Designing a nanobody against dual specificity protein phosphatase 12

The target is dual specificity protein phosphatase 12 from Glomeromycetes, or possibly one domain of it: MNFTDPNTINNLGWNMVISWRKENFELNHDQIGYLTNMYASEIFPRLYVGSTLAASDKAWLMDHNITHILSITDHPPQQFLESYKYKTIPIRDNDSTNIMEHFDATYDFIYHAIRENGNVLVHCHRGVSRSATIAIAYIMKNSQMVSTAAYNFVKAKRPIICPNQGFLNQLKLYESMGCHVIKTNPKYWSYLVRRWSRSIFLPVHV

The starting nanobody, numbered sequentially rather than by an antibody scheme, is: DVQLVESGGGLVQPGGSLRLSCAASESIFSGNDMAWYRQGPGEQRELVAVITTTGIPIYADSVKGRFTISRDNAKNMVYLLMSNLRPEDTAVYYCNRLGYGPWGQGTQVTVSS

In silico complex, binder last:
């Protein structure tokens, strides 16, 4: 079996990566980058953004000392309930999804986990839109960054992120509210009205 | 128990230059992304620039093209080269690891018009 073949890497679980390291087999930078994109990237100390693959692979979770799993998906995989602290935000990755309403709760989950010296995986299906958006919102509040700076920071750590445009617009709105979701703020009301109007005037059709 | 010391501030004329320095303990600096923040009179502290552990700089729009952030990993130092300074750049400048406490005393930059 040739473990240097990229197609072999595509089909491996993390147990095989651990076995390779124990045998002093070393992966090159491109192979490490590919595996990081498949699993997760550490974008901030104790904070990982990644995929369902990372969330479902016990060996990966143990190798990275994960303690808390934040799932941003409408089909949450809670496979290891006795081993990890879970929180699920059941949303889909589309422009009309209100992800911003979850920014305060997800901030609190991540913040408290890190203060307890935990390691947090924030994941969605591929780790490019929903989970990236949540991580960007966290960095905006935690590090006092405007949305464009936080986006560029997370992109530098995980180059494959690509939040949908609706999520990018919501990050800008969150910035304008001082990184708090203030339900009495006229800007938030304007967003809700626009979203409601679009749902009435954009009927379900193929 | 952890130490951050900013220096290099002063009074300059508009269009002038300054170089700020930040000496950080190894526990703050090693393995961490570093940043400069500033706080003007009566304003909230705002991000100026970030330098990642791998050397990628990220700038606020208001300073892009005028300021340069860098790091010296051997000396645990972070620098901010400020060029073409404007009165709006007047602030106390702070070095920090992306808002993680603790904060230093900062260094005052004053651009007189």
């Amino acid at each position: 079996m040739n473990f240097t073949d990229p197609n072999t890497i595509n089909n491996l679980g993390w147990n095989m990566v651990i076995s390779w390291r124990k045998e002093n087999f070393e992966l090159n930078h491109d192979q490490i980058g590919y595996l990081t994109n498949m699993y997760a990237s550490e974008i901030f100390p104790r904070l990982y953004v990644g995929s369902t693959l990372a969330a479902s692979d016990k060996a990966w979770l143990m190798d990275h000392n994960i303690t808390h799993i934040l799932s941003i998906t409408d089909h949450p995989p809670q496979q290891f309930l006795e081993s990890y602290k879970y929180k699920t935000i059941p949303i889909r990755d589309n422009d009309s999804t209100n992800i911003m309403e979850h920014f305060d709760a997800t901030y609190d989950f991540i913040y408290h986990a890190i203060r307890e010296n935990g390691n947090v995986l924030v994941h969605c299906h591929r780790g490019v839109s929903r989970s990236a958006t949540i991580a960007i919102a966290y960095i905006m509040k935690n590090s006092q960054m405007v949305s464009t700076a936080a986006y560029n920071f997370v992109k530098a750590k995980r180059p494959i992120i690509c939040p949908n445009q609706g999520f990018l617009n919501q990050l800008k709105l969150y910035e304008s509210m001082g990184c708090h979701v203030i339900k009495t703020n006229p800007k938030y009301w304007s967003y809700l009205v626009r979203r409601w109007s679009r749902s009435i005037f954009l009927p379900v059709h193929v | 128990d952890v130490q951050l010391v900013e220096s290099g501030g002063g009074l300059v004329q508009p269009g002038g230059s300054l170089r700020l320095s930040c000496a950080a303990s190894e526990s703050i600096f090693s393995g961490n992304d570093m940043a400069w923040y500033r706080q003007g009179p009566g304003e909230q502290r705002e991000l100026v620039a970030v330098i990642t552990t791998t050397g990628i700089p990220i700038y606020a729009d208001s300073v892009k093209g005028r300021f340069t952030i860098s790091r010296d990993n051997a000396k645990n130092m972070v620098y901010l080269l400020m060029s073409n300074l404007r009165p709006e750049d007047t602030a106390v400048y702070y070095c920090n690891r992306l808002g993680y406490g603790p904060w230093g005393q900062g260094t005052q930059v004053t651009v007189s018009s």

Every structure and binding effect described here is a computed prediction, and none has been measured.

Would the p.Ile28Phe variant be a stronger or a weaker candidate for binding the target? Stronger, according to the prediction. Position 28 lies in CDR1, the first of the nanobody's three binding loops, and the replacement trades a branched aliphatic side chain for an aromatic ring. Neither makes steady contact with the target, so the contacts do not explain the gain. The variant becomes the running best, and Phe28 is carried forward.

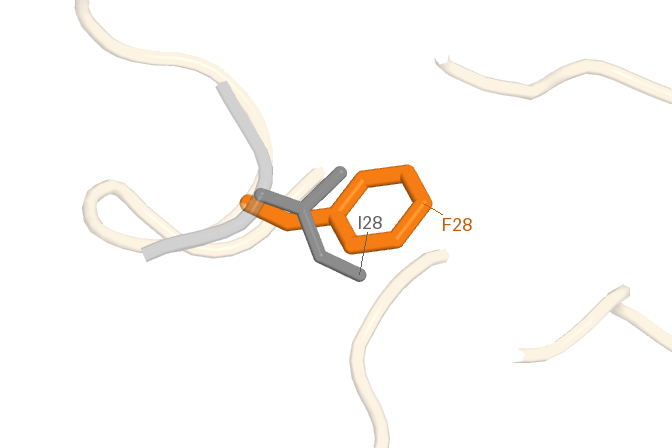
The p.Ile28Phe site, with no target residue near enough to draw; close-ups show the old side chain in gray, the new one in orange and any target residues in blue. The close-ups each come from a single predicted structure, whose polar contacts are dashed; some don't hold up in repeat predictions, and the text doesn't count them.

True or false: p.Ile56Phe together with p.Ile58Met makes the nanobody a weaker binder. True, it is predicted to become far weaker. In the running best, both CDR2 isoleucines rest on a helical stretch of the target, Ile56 against Ala156 and Ile58 against Ala149, Asn152 and Phe153. The variant cannot be placed on the target with confidence. Alanines let a partner come close to a helix, so a bulky ring or a longer, floppier chain may spoil the fit, though either replacement could be responsible. Neither is kept.

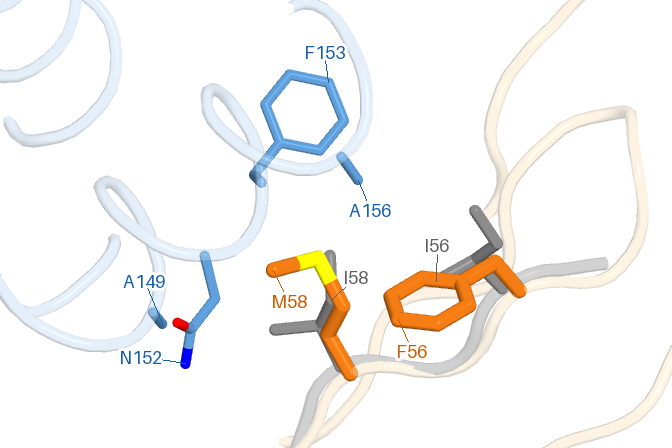
The p.Ile56Phe and p.Ile58Met replacements, laid onto the earlier pose beside target Ala149, Asn152, Phe153 and Ala156.

Does pairing p.Asp33Met with p.Val50Ile compromise binding relative to the running best? Yes, modelled binding suffers badly. The binder's Asp33, in CDR1, forms a salt bridge with target Lys157 and lies against target Phe153, which the binder's Val50 in CDR2 also touches. With both replaced, no reliable arrangement of the complex emerges. Methionine has no charge to offer the lysine, and isoleucine adds bulk beside the ring. Either could account for the loss, and both are dropped.

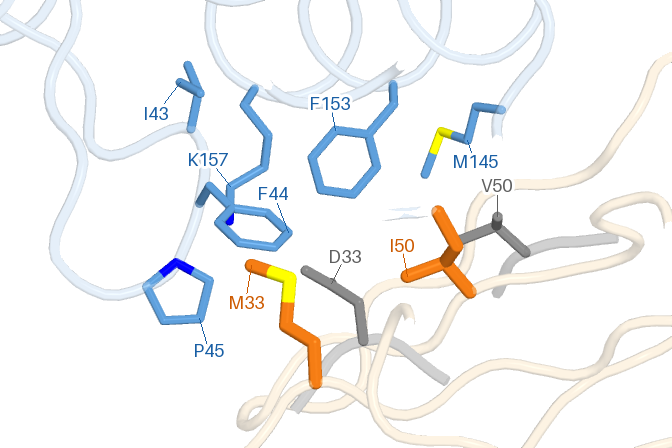
The p.Asp33Met and p.Val50Ile replacements, with target residues including Phe44, Met145, Phe153 and Lys157.

Is binding impaired by p.Gly99Tyr? Yes, it is predicted to be severely impaired. The binder's Gly99 has no lasting contact with the target, but its CDR3 neighbours Leu98 and Tyr100 both touch target Phe44. The tyrosine variant has no dependable docked position, and no lost contact at 99 explains that. Glycine takes little room and allows unusual backbone angles, either of which the loop may need to position those neighbours. Gly99 stays.

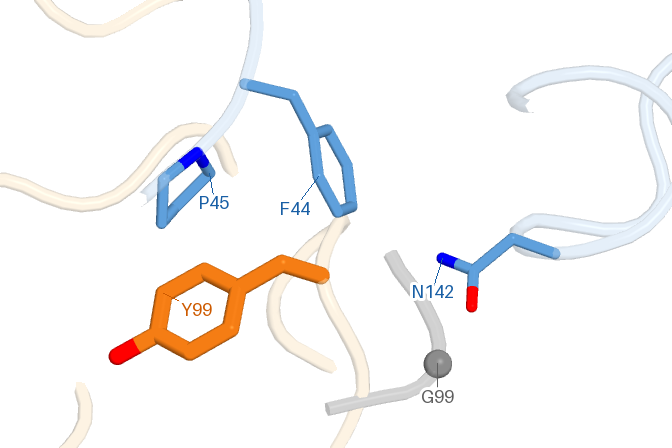
The p.Gly99Tyr replacement, laid onto the earlier pose near target Phe44, Pro45 and Asn142.

Would p.Asp33Thr plus p.Ile58Leu leave the nanobody binding any differently from the running best? Yes, it is expected to bind much more weakly. Threonine is uncharged and cannot reproduce the salt bridge from binder Asp33 to target Lys157. Leucine, meanwhile, reshapes the side chain that meets target Ala149, Asn152 and Phe153. The variant's placement is uncertain, and this pair alone cannot separate the effect of charge from that of shape. The running best is unchanged.

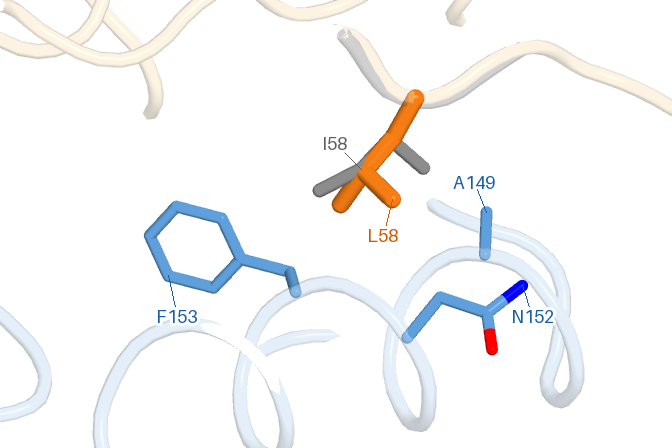
The p.Ile58Leu replacement from this pair, overlaid on the earlier pose with target Ala149, Asn152 and Phe153.

After p.Tyr100Asp, does the binder attach to the target better than before? No, it is predicted to attach far less well. In the running best, Tyr100 of CDR3 leans on target Phe44 and Pro45, both nonpolar. With aspartate there, the complex has no trustworthy geometry. A charged group is costly to pull out of water, and these two residues offer no opposite charge in return, which plausibly explains the loss. The aspartate is discarded.

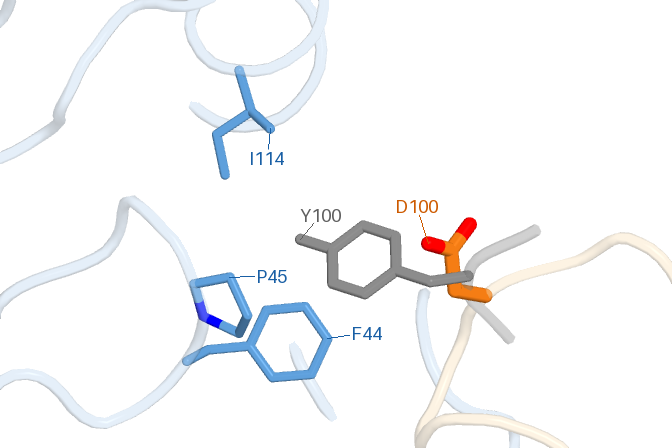
The p.Tyr100Asp replacement, laid onto the earlier pose near target Phe44, Pro45 and Ile114.

Would p.Ile58Leu alone give a stronger or a weaker candidate? A much weaker one, the prediction says. Even with Asp33 intact, the binder loses its well-defined seat against target Ala149, Asn152 and Phe153. Leucine has the same atoms as isoleucine but branches one carbon farther from the backbone, which suggests that this spot is sensitive to exact shape. The leucine is not kept. It could also account by itself for the loss when paired with p.Asp33Thr, leaving the effect of that threonine unknown.

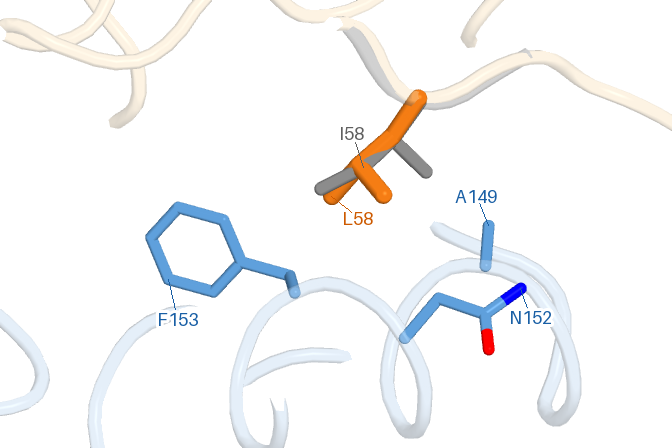
The single p.Ile58Leu replacement, overlaid on the earlier pose with target Ala149, Asn152 and Phe153.

True or false: p.Ile58Ala makes the nanobody a weaker binder. True, its computed binding falls sharply. Alanine trims this CDR2 side chain to a single methyl group, probably too little to span target Ala149, Asn152 and Phe153 as isoleucine does. The variant finds no convincing position on the target, and Ile58 remains.

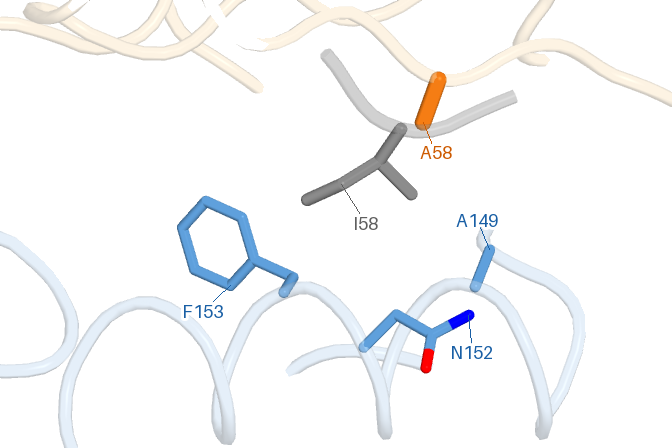
The p.Ile58Ala replacement beside target Ala149, Asn152 and Phe153.

Does p.Ile58Phe compromise binding relative to the running best? Yes, the predicted loss is large. A ring at binder position 58 could in principle stack against target Phe153, which the isoleucine touches, but no reliable complex appears to support that idea. The broad, rigid side chain may not fit so close to the helix, and being hydrophobic is apparently not enough here. The variant is set aside.

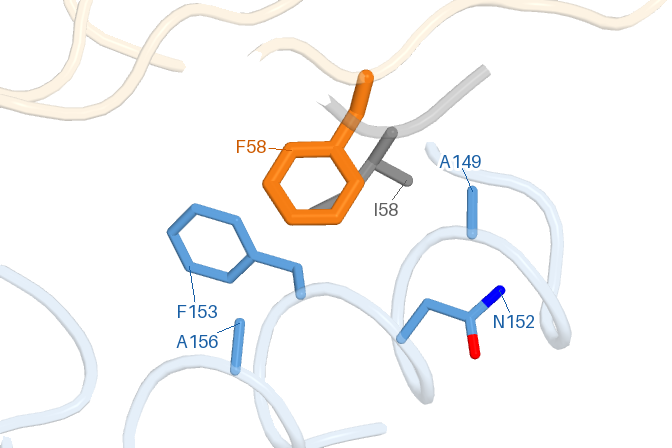
The p.Ile58Phe replacement with target Ala149, Asn152, Phe153 and Ala156.

Is binding impaired by p.Ile58Pro? Yes, it is expected to be greatly impaired. Isoleucine's contacts with target Ala149, Asn152 and Phe153 give way to an uncertain placement. Proline has less reach, restricts the backbone and lacks an amide hydrogen to donate, so it may disturb both the packing and the local shape of the binder. It is not carried forward.

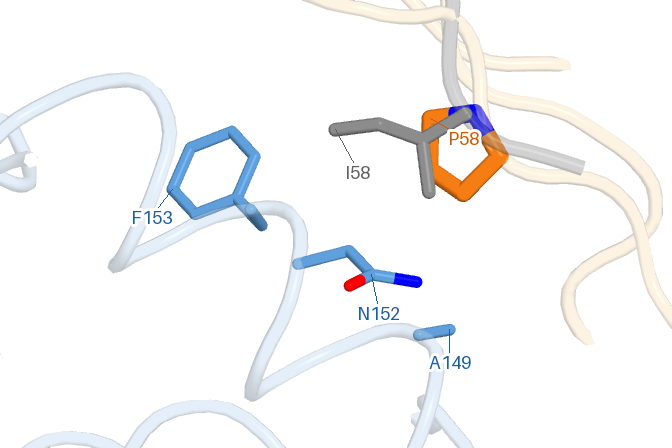
The p.Ile58Pro replacement next to target Ala149, Asn152 and Phe153.

Would p.Leu98Tyr leave the nanobody binding any differently? Yes, it binds far more weakly in the prediction. In the running best, Leu98 of CDR3 nestles among target Phe44, Met145 and Phe153, while its backbone hydrogen-bonds to target Ser143. The tyrosine variant cannot be docked with any certainty. Its stiff ring and polar hydroxyl may be hard to accommodate in that nonpolar cluster, and the running best stands.

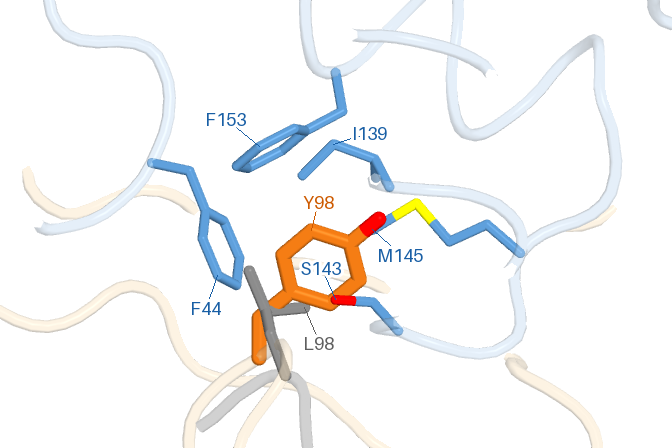
The p.Leu98Tyr replacement, laid onto the earlier pose among target Phe44, Ile139, Ser143, Met145 and Phe153.

After p.Leu98Arg, does the binder attach better than before? No, its modelled attachment is much poorer. Arginine brings a long, positively charged side chain to the spot where leucine meets target Phe44, Met145 and Phe153, and no dependable binding position results. Burying that charge among oily side chains is a likely cost. The arginine is dropped.

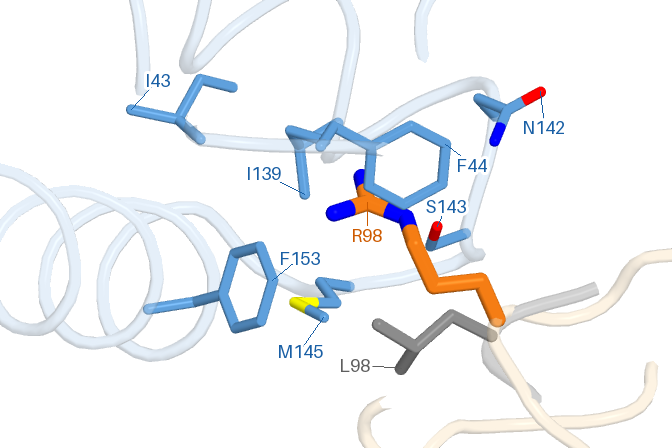
The p.Leu98Arg replacement, overlaid on the earlier pose with target residues including Phe44, Ser143, Met145 and Phe153.

Would the p.Leu98Thr variant be a stronger or a weaker candidate? Far weaker, by the computation. Threonine is shorter and more polar than leucine, so it probably leaves the space between target Phe44, Met145 and Phe153 poorly filled. Its backbone could still bond to target Ser143 in principle, but the complex is too uncertain to tell. The replacement is not adopted.

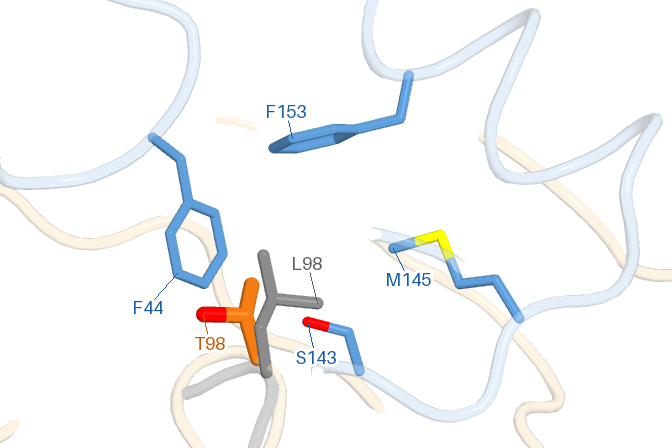
The p.Leu98Thr replacement with target Phe44, Ser143, Met145 and Phe153.

True or false: p.Tyr100Val makes the nanobody a weaker binder. False, it is predicted to become stronger. The binder's Tyr100 touches target Phe44 and Pro45, whereas Val100 keeps only the contact with Phe44. Set beside the aspartate result, this suggests that the position needs nonpolar surface but not a large ring. The contacts alone do not show why the smaller residue does better. This variant becomes the running best, carrying both Phe28 and Val100.

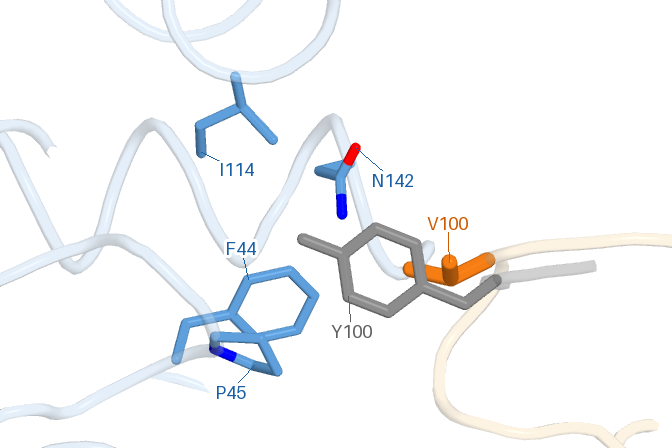
The p.Tyr100Val replacement near target Phe44, Pro45, Ile114 and Asn142.

Does combining p.Ile56Thr with p.Leu98Met compromise binding relative to the running best? No, predicted binding improves. In CDR2, Thr56 only grazes target Ala156, on which the isoleucine rests. In CDR3, Met98 retains leucine's contacts with target Phe44, Met145 and Phe153, along with the backbone hydrogen bond to Ser143. Being both nonpolar and flexible, methionine may settle into that cluster in a way that tyrosine, arginine and threonine cannot. Neither replacement is tested alone, however, so the gain belongs to the pair, and both are kept.

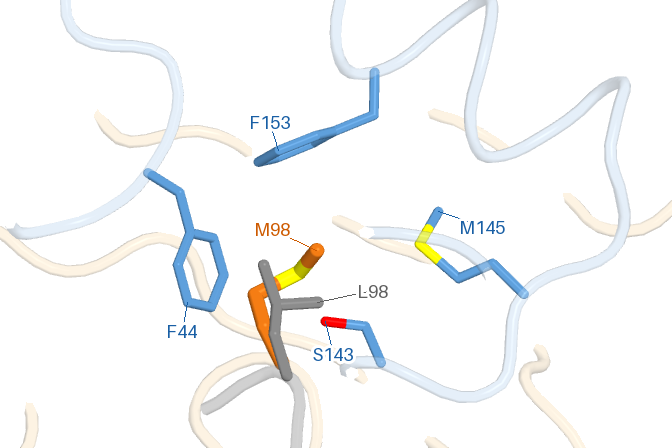
The p.Leu98Met replacement from this pair, with target Phe44, Ser143, Met145 and Phe153.

The best design overall carries p.Ile28Phe, p.Ile56Thr, p.Leu98Met and p.Tyr100Val. It is predicted to bind far better than the starting nanobody, with a confidently modelled interface. Its sequence is: DVQLVESGGGLVQPGGSLRLSCAASESFFSGNDMAWYRQGPGEQRELVAVITTTGTPIYADSVKGRFTISRDNAKNMVYLLMSNLRPEDTAVYYCNRMGVGPWGQGTQVTVSS

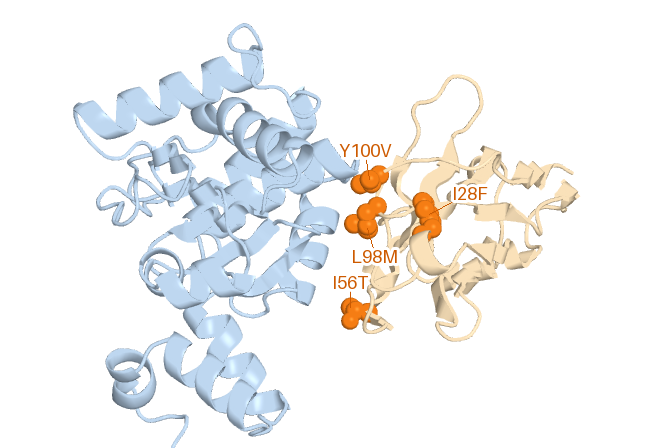
The whole final complex, with the target in pale blue, the binder in pale orange and the side chains that differ from the start as orange spheres.

Against this target, the predictions favor a binder that covers the nonpolar patch of Phe44, Met145 and Phe153 with closely fitting side chains. Binder position 98 meets all three and suits methionine or leucine, while a compact valine at 100 serves well against target Phe44. Position 58 favors isoleucine against target Ala149, Asn152 and Phe153, with even leucine faring badly.

Around that core, the best design keeps Asp33 for its salt bridge to target Lys157 and Val50 against target Phe153, although neither is varied alone. Two untested framework residues also take part, with Tyr37 hydrogen-bonding to the backbone of target Ser143 and Leu47 resting on target Met145. The binder's Phe28 is favored without any steady contact, and close packing at 56 appears dispensable, at least alongside Met98. The predictions argue against reshaping position 58, putting a bulky ring in place of Gly99, introducing aspartate at 100, or giving position 98 a charged, small polar or large aromatic side chain.